Nanobody substitutions against an Acidobacteriota cytochrome c domain

The starting design is a 114-residue nanobody (VHH) that sits against helices and loops of a cytochrome c domain-containing protein from Acidobacteriota. All structures and binding effects here are computational predictions, with no experimental measurement behind them.

Target sequence: MNAVLRCLWMIALTSTVCPSWLAAQSDAASLFKSKCVLCHAPDGSGNSPSGKALKAKDLRSEETQKKSDAELAQVITQGRNKMPAFGQKLNLGQIQQLVAYIHELAKK

Starting nanobody sequence: QVQLQESGGGLVQAGGSLRLSCAASGSVSNFDGMGWYRQAPGKQREFVAISMFGQTFYAGSVKGRFTISRDNAKNTVYLQMNSLEPEDTAVYYCNVFDDAEYYWGQGTQVTVSA

This is the structural model for those sequences.
């Protein structure tokens, strides 16, 4: 009585789908649009109704661009004067992405 | 797209109070910024107050007399104006920032008589 177990054809196809693909991650442009454009405008100039009223800095300016990445990240995290703090709303990686995005605004 | 309807303007004697309302309708999502501006005849539009990201800011000329507040369930921003002075006479405009777009109301007249 030859019992040939052919169960080897039913390989467990439990390929784990990478769960990290289900997490929505905002890119720097999207974060800037939702959190920063209100005061800094899409180009980073500060030429928005709120930006003019609150004297938002031109992010493309030498004054801003000469700051270290750590200093820019600290301002985003802690806020400054009339700029809101984002440290409770954004993680460090997102803040670092925004710093890199701010440098890209000056190249435009 | 967002539509704004301002109300609550009118004529009031100096020392009086008014409460302005600005109701937003249409495709409203987050209401990230809501504020008030004003323009007196022959002058530039000037900032009055803004509510954004859980914080409020006021122009120096109105601080302590005006209060901005919001009701997110009604998509409405308010401006309580106390101790009104003739210099507060202007058209008051609501401004809303939502989904990265700026929206303006048509304005409501406030007149403060001596």
């Amino acid at each position: 009585m030859n019992a040939v177990l052919r169960c080897l054809w039913m390989i467990a196809l439990t390929s784990t789908v990478c769960p990290s693909w289900l997490a929505a991650q905002s890119d720097a442009a999207s974060l800037f649009k939702s959190k920063c454009v209100l005061c800094h405008a899409p180009d980073g100039s500060g030429n928005s109704p709120s930006g003019k009223a609150l004297k938002a800095k031109d992010l493309r300016s030498e004054e801003t661009q000469k700051k270290s990445d750590a200093e820019l990240a600290q301002v985003i995290t802690q806020g400054r004067n009339k700029m809101p703090a984002f440290g409770q709303k954004l993680n460090l990686g997102q803040i670092q992405q925004l710093v890199a995005y701010i440098h890209e605004l000056a190249k435009k | 797209q967002v539509q704004l309807q301002e109300s609550g303007g009118g004529l009031v004697q100096a020392g009086g109070s008014l409460r302005l309302s600005c109701a937003a309708s249409g495709s409203v999502s987050n209401f990230d910024g809501m504020g008030w501006y004003r323009q007196a005849p022959g002058k530039q539009r000037e900032f009055v107050a803004i509510s954004m990201f859980g914080q409020t800011f006021y122009a120096g000329s109105v601080k302590g007399r005006f209060t901005i507040s919001r009701d997110n369930a009604k998509n409405t921003v308010y401006l309580q104006m106390n101790s009104l002075e003739p210099e507060d006479t202007a058209v008051y405009y609501c401004n809303v920032f939502d989904d990265a777009e700026y929206y303006w109301g048509q304005g409501t007249q406030v007149t403060v008589s001596a």

Numbering runs sequentially along each chain rather than following an antibody scheme. The binder's CDR2 residues Met52, Phe53, Gln55 and Phe57 cover a surface that includes target Leu38, Leu54, Lys82 and Pro84. From CDR3, Phe97 rests on target Val37 and Leu38, and Tyr102 reaches from there to target Pro49. In the framework, Tyr37 and Trp104 also meet target Pro49, while Phe47 lies on target Ala53 and Leu54. Each candidate makes substitutions in the baseline, the best binder so far, and is compared with it.

Candidate 1. What is Asp32Tyr predicted to do to the interaction with the target? Result: Nothing notable; the interaction holds. In CDR1, Asp32 only grazes target Ser34 and Leu38. Tyrosine settles against that serine, but binder Phe53 loses contact with target Leu38, so gain and loss may cancel. The starting design remains the baseline.

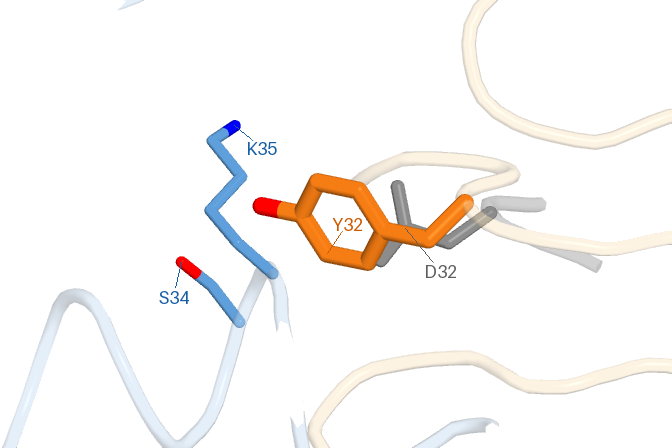
Asp32Tyr near target Ser34 and Lys35, with the old side chain in gray, the new one in orange and target residues in blue. Here and below, any dashes link polar atoms that lie close in one sampled model; a bond that most other predictions lack is treated as absent in the text.

Candidate 2. Is the Phe97Ser/Ala100Glu variant's predicted binding stronger or weaker? Result: Weaker. In CDR3, Phe97 covers target Val37 and Leu38, whereas serine hardly reaches the leucine. Glu100 keeps alanine's contact with target Lys33 and adds target Pro42, and CDR2 gains contacts too. Losing the ring's hydrophobic cover is a plausible cause, though the two substitutions are not separated.

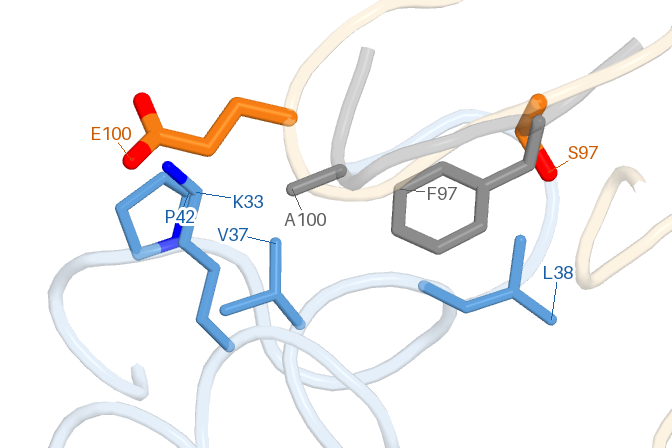
Phe97Ser/Ala100Glu with target Lys33, Val37, Leu38 and Pro42.

Candidate 3. Would the Phe57Leu variant be expected to lose its grip on the target? Result: No, its grip stays about the same. Leucine lies against target Leu54 and Lys82 just as phenylalanine does, suggesting that this CDR2 position can do without an aromatic ring. Phe57 stays for now.

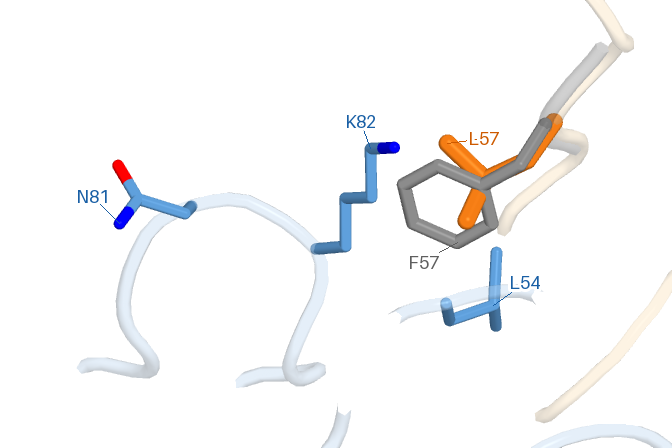
Phe57Leu beside target Leu54, Asn81 and Lys82.

Candidate 4. What is the expected affinity change for Phe57His/Ala100Val? Result: An increase, and this becomes the baseline. His57 keeps the contacts with target Leu54 and Lys82, and its more polar ring may suit a spot beside a lysine. Val100 gives up alanine's contact with target Lys33, and binder Phe53 leaves target Phe86. These contacts do not explain the gain, and neither substitution can be credited alone.

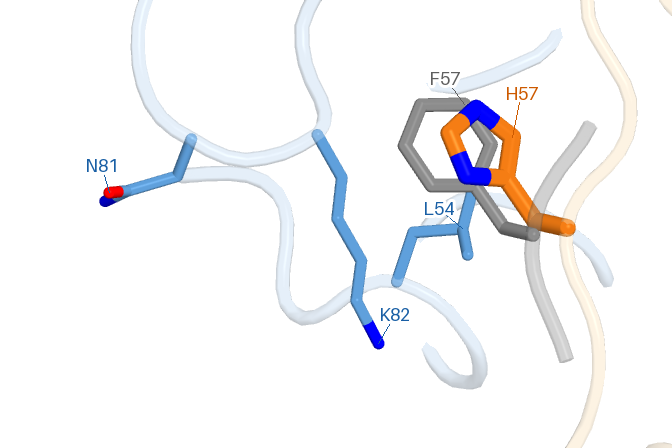
Phe57His beside target Leu54, Asn81 and Lys82.

Candidate 5. With Asp99Gln, does modelled binding to the target drop? Result: No, it holds steady. Both side chains rest against target Ser34, so this CDR3 position appears to accept a neutral polar residue as readily as an acidic one. Asp99 is kept.

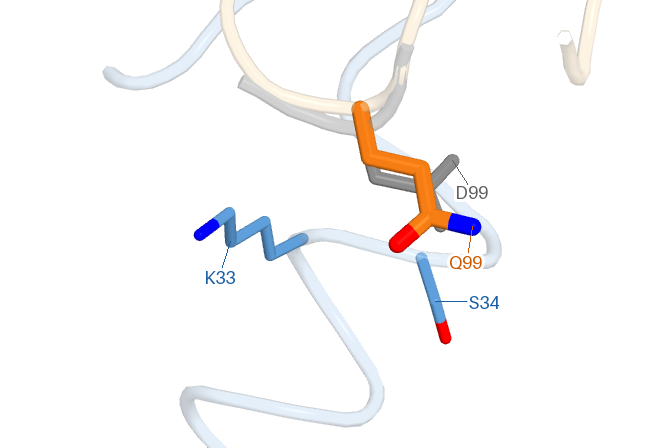
Asp99Gln next to target Lys33 and Ser34.

Candidate 6. Does Phe97Tyr/Tyr102Ser show enhanced predicted affinity over the baseline? Result: No, it is greatly diminished. Tyr97 still covers target Val37 and Leu38, adding contact with target Ser34 and a hydrogen bond to the target's Lys33 backbone. Ser102, however, loses all that tyrosine provides: hydrogen bonds to the backbone of target Val37 and Leu38, and packing against target Leu38, Ser48 and Pro49. That loss is the likelier cause, though the pairing leaves it unproven.

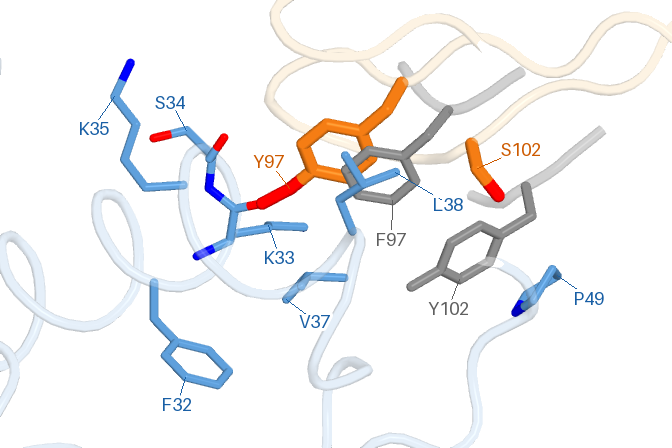
Phe97Tyr/Tyr102Ser among target Lys33, Ser34, Val37, Leu38 and Pro49.

Candidate 7. What does Tyr102His do to the computed interaction? Result: It loosens it. Of tyrosine's partners, histidine retains only target Leu38, and the backbone hydrogen bonds disappear. The binder shifts, so that its Asp32 forms salt bridges with target Lys35 and Lys89 while its Met52 leaves target Leu38. The smaller, more polar ring seems unable to span the gap to target Pro49.

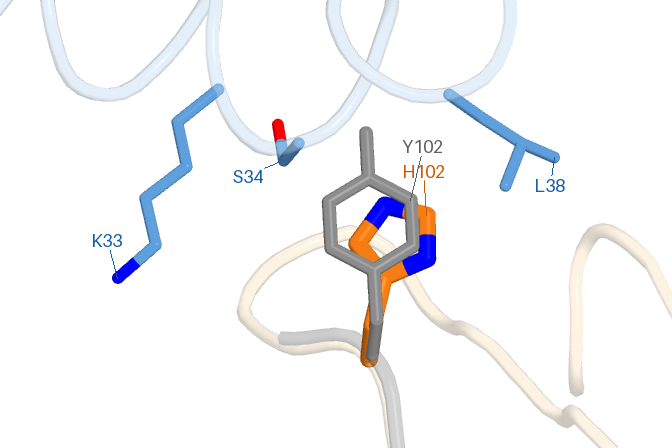
Tyr102His with target Lys33, Ser34 and Leu38, the old binder overlaid on the new pose.

Candidate 8. Which word fits the predicted binding of Phe53Ile, stronger or weaker? Result: Weaker, by a wide margin. In CDR2, Phe53 lies against target Lys35, Leu38 and Pro84. Isoleucine merely brushes target Lys35, Pro84 and Lys89, and binder Met52 loses target Leu54. Hydrophobicity alone is apparently not enough; a flat ring's reach and shape may matter.

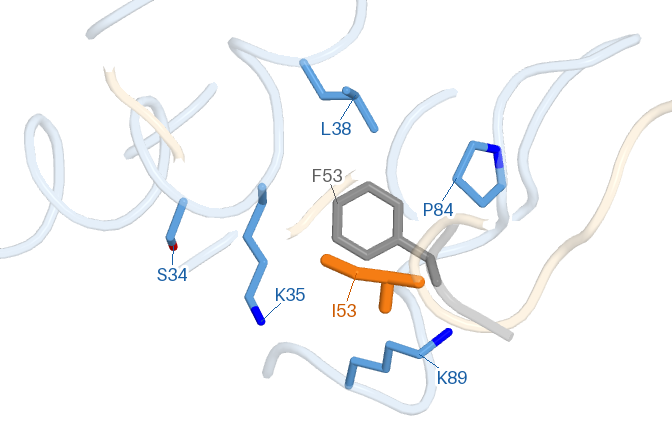
Phe53Ile amid target Lys35, Leu38, Pro84 and Lys89.

Candidate 9. If the Phe53Thr variant were made, would it be expected to lose grip? Result: Yes, its grip would loosen sharply. Threonine contacts only target Lys89, abandoning target Lys35, Leu38 and Pro84. Short and branched near the backbone, it probably leaves bare the nonpolar surface that phenylalanine covers.

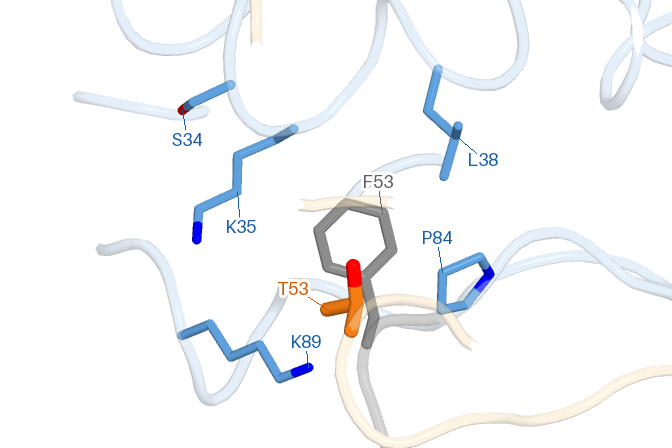
Phe53Thr amid target Lys35, Leu38, Pro84 and Lys89.

Candidate 10. What change in affinity is expected from His57Phe/Asp99Ile? Result: A large decrease. In the baseline, His57 meets target Leu54 and Lys82, and Asp99 meets target Ser34. The variant has no reliable placement on the target, so its contacts cannot be read. The starting design accommodates Phe57, which casts suspicion on the hydrophobic Ile99, but that substitution is not tested alone.

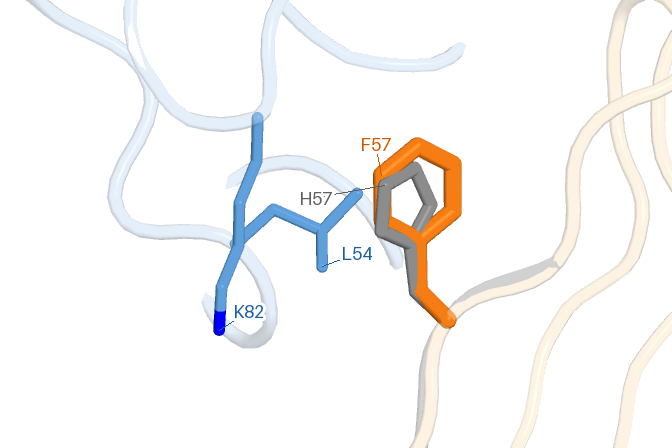
His57Phe beside target Leu54 and Lys82, the variant overlaid on the earlier design's pose.

Candidate 11. Does predicted binding drop with Gly33Trp/Phe53Lys? Result: Yes, steeply, and the binder's position becomes uncertain. Gly33, in CDR1, sits just within reach of target Leu38, where tryptophan may not fit. Lys53 replaces the ring lying on target Lys35, Leu38 and Pro84 with a positive charge near target lysines. Either could be responsible.

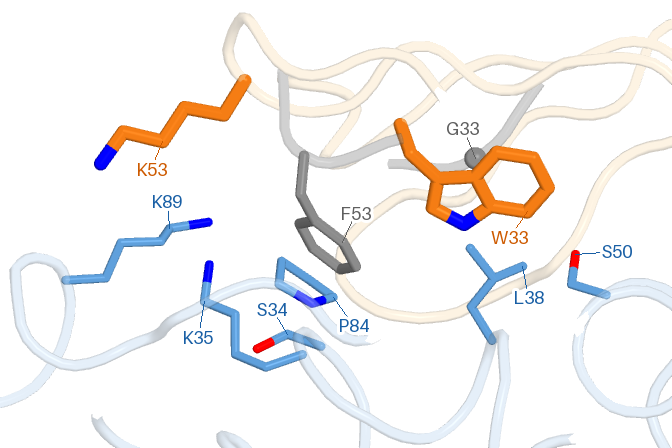
Gly33Trp/Phe53Lys with target Lys35, Leu38, Ser50, Pro84 and Lys89.

Candidate 12. Is computed affinity enhanced over the baseline by Asn95Gly? Result: No, it is much diminished. Asn95, at the base of CDR3, only skims target Pro49, and glycine makes no lasting contact. Binder Tyr37 also loses its hydrogen bond to the target's Pro49 backbone, though it gains one to target Ser50, and binder Tyr102 loses its bond to the target's Val37 backbone. Asparagine may support these neighbors, or glycine may leave the loop too flexible.

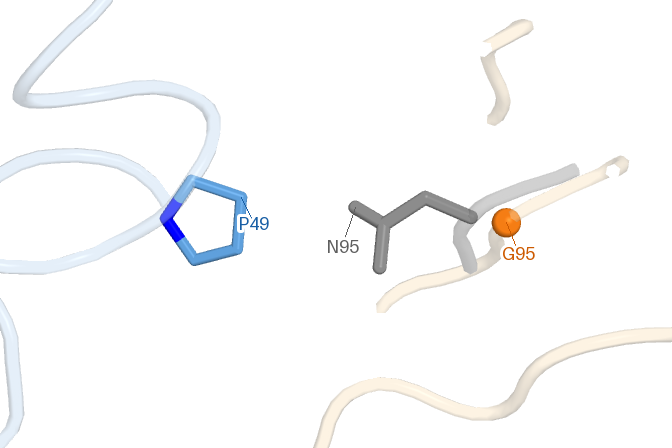
Asn95Gly near target Pro49.

Candidate 13. How is Ser29Thr predicted to affect the interaction? Result: The interaction holds much as before. Neither residue at this CDR1 position maintains contact with the target, so the added methyl group presumably has little to act on. Ser29 is kept.

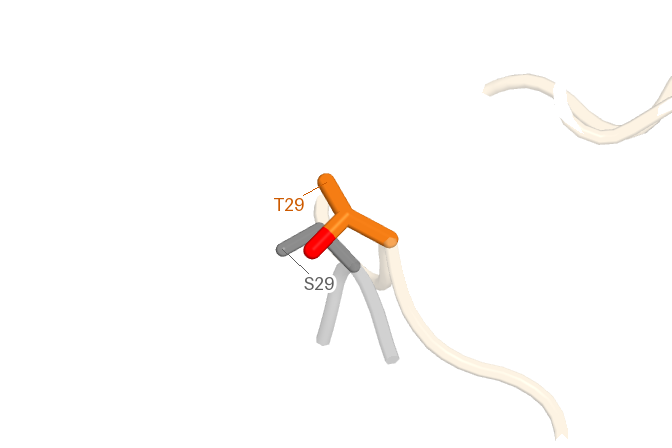
Ser29Thr, with no target residue close enough to be drawn.

Candidate 14. Stronger or weaker: how is the Phe53Leu variant expected to bind? Result: Weaker. Leucine keeps target Pro84 but lets go of target Lys35 and Leu38. It costs less than isoleucine or threonine, perhaps because it branches farther from the backbone, as phenylalanine does, and preserves some of the packing.

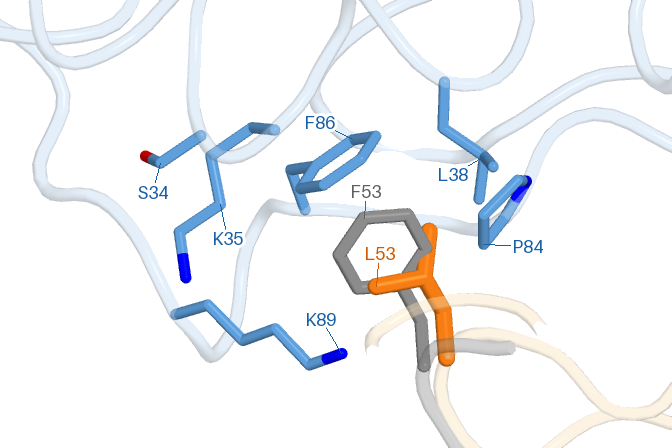
Phe53Leu amid target Lys35, Leu38, Pro84 and Phe86.

Candidate 15. Would Tyr102Trp loosen the modelled grip on the target? Result: No, the grip tightens, and this becomes the baseline. Tryptophan gives up tyrosine's hydrogen bonds and its contact with target Ser48, but lies across target Leu38, Pro49 and Ser50. Binder Phe53 also regains target Phe86. Broad aromatic packing thus seems to matter more here than hydrogen bonding.

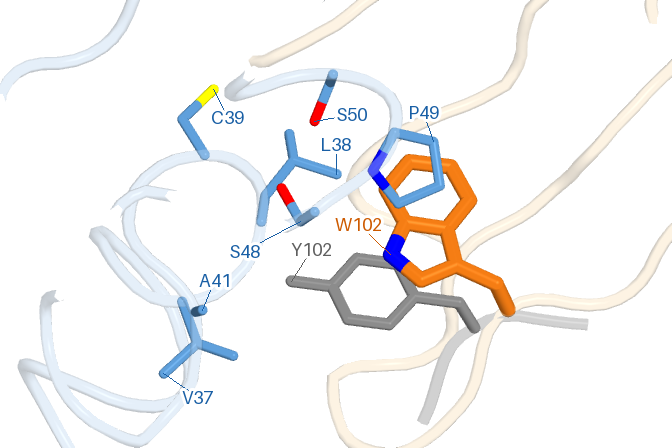
Tyr102Trp with target Val37, Leu38, Ser48, Pro49 and Ser50.

Candidate 16. What is the expected affinity change for Phe53Tyr? Result: A decrease. Tyrosine keeps target Lys35, Leu38 and Pro84 and adds a hydrogen bond to the target's Ser34 backbone, but loses target Phe86. The hydroxyl may pull the ring out of its best position, or be costly to bury.

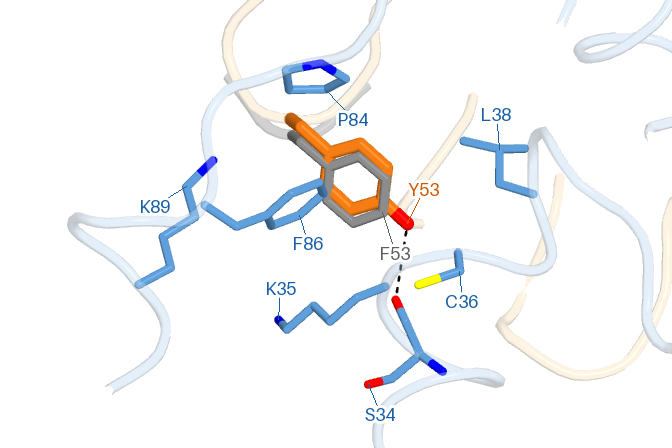
Phe53Tyr amid target Ser34, Lys35, Leu38, Pro84 and Phe86.

Candidate 17. Does binding fall in the prediction for Trp102Phe? Result: No, it holds steady. Phenylalanine still spans target Leu38 and Pro49, touching target Ser48 in place of Ser50, and binder Asn95 moves against the proline. A ring with no hydrogen-bonding group serves about as well, which supports packing as this position's main job. Trp102 stays.

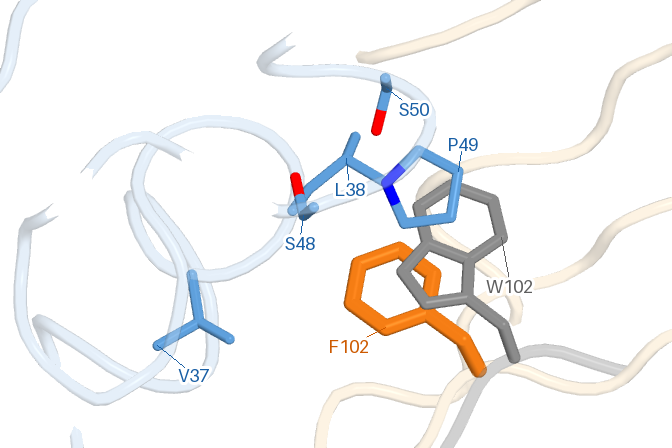
Trp102Phe with target Leu38, Ser48, Pro49 and Ser50.

Candidate 18. Does Gly33Tyr improve on the baseline's predicted affinity? Result: No, affinity is greatly diminished. Where glycine scarcely meets target Leu38, tyrosine presses against it and against target Ser50, which binder Ile50 now contacts too. The added contacts do not explain the decline. A bulky ring may crowd the interface or strain a backbone shape that needs glycine.

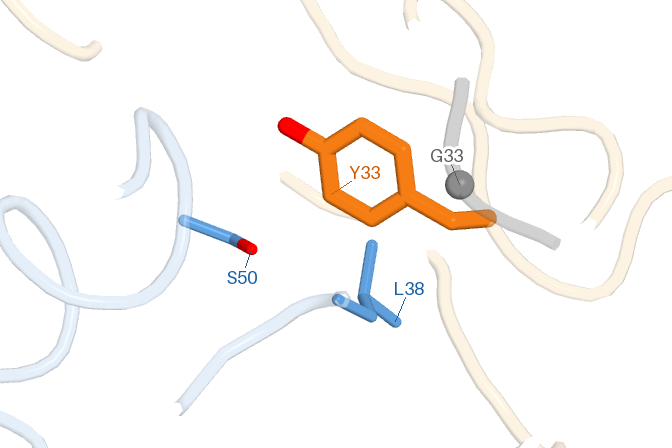
Gly33Tyr against target Leu38 and Ser50.

Candidate 19. What does Asp32Ser do to the predicted interaction? Result: It tightens it, and the substitution is kept. Serine, like aspartate, only grazes target Ser34 and Leu38, so the contacts offer no explanation. A small neutral residue may be easier to accommodate here than either a charged one or the bulky tyrosine, which brings no gain in the starting design.

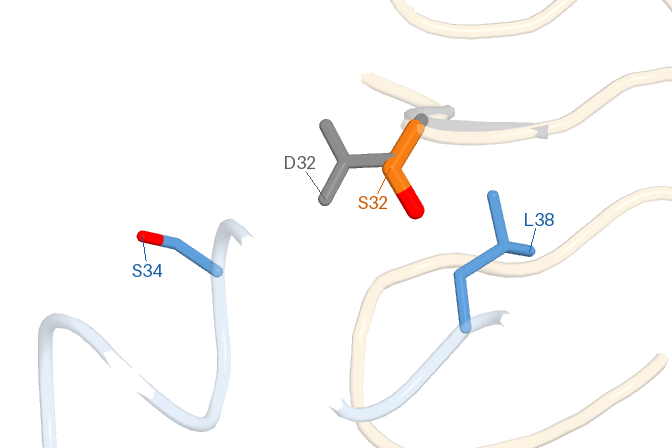
Asp32Ser near target Ser34 and Leu38.

The best design overall carries Asp32Ser/Phe57His/Ala100Val/Tyr102Trp. It is predicted to bind far better than the starting design, with a confidently modelled interface.

Final nanobody sequence: QVQLQESGGGLVQAGGSLRLSCAASGSVSNFSGMGWYRQAPGKQREFVAISMFGQTHYAGSVKGRFTISRDNAKNTVYLQMNSLEPEDTAVYYCNVFDDVEWYWGQGTQVTVSA

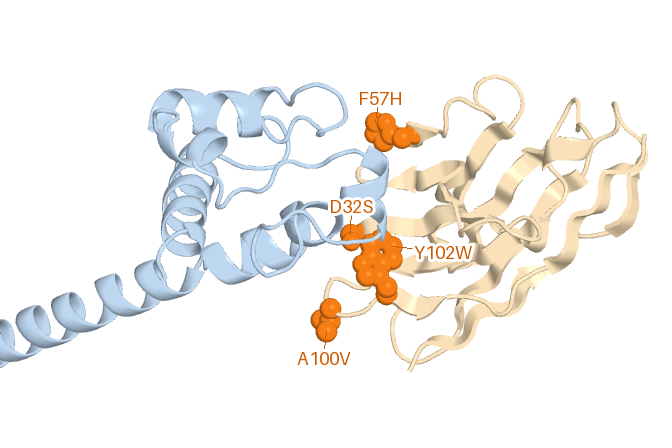
The whole final complex, with the target in pale blue, the binder in pale orange and side chains that differ from the start as orange spheres.

For this target, the predictions favor nonpolar and aromatic cover over its Leu38, Pro49 and Pro84. Binder position 53 does best with phenylalanine, lying across target Lys35, Leu38, Pro84 and Phe86; even leucine and tyrosine fall short. Position 102 favors tryptophan or phenylalanine spanning target Leu38 and Pro49. Phe97 covers target Val37 and Leu38 and seems worth keeping, though it is only changed in pairs. Binder Tyr37, Phe47, Met52, Gln55 and Trp104 complete the interface, but no alternatives to them are tested.

Around that core, the predictions favor a small neutral serine at binder position 32, glycine at 33 and asparagine at 95. His57 and Val100 help as a pair, and position 99 accepts either aspartate or glutamine. They argue against short or branched side chains at 53, small polar ones at 102, bulk at 33 and glycine at 95. An extra hydrogen bond or salt bridge is no assurance of better predicted binding, especially when it comes at the cost of aromatic packing.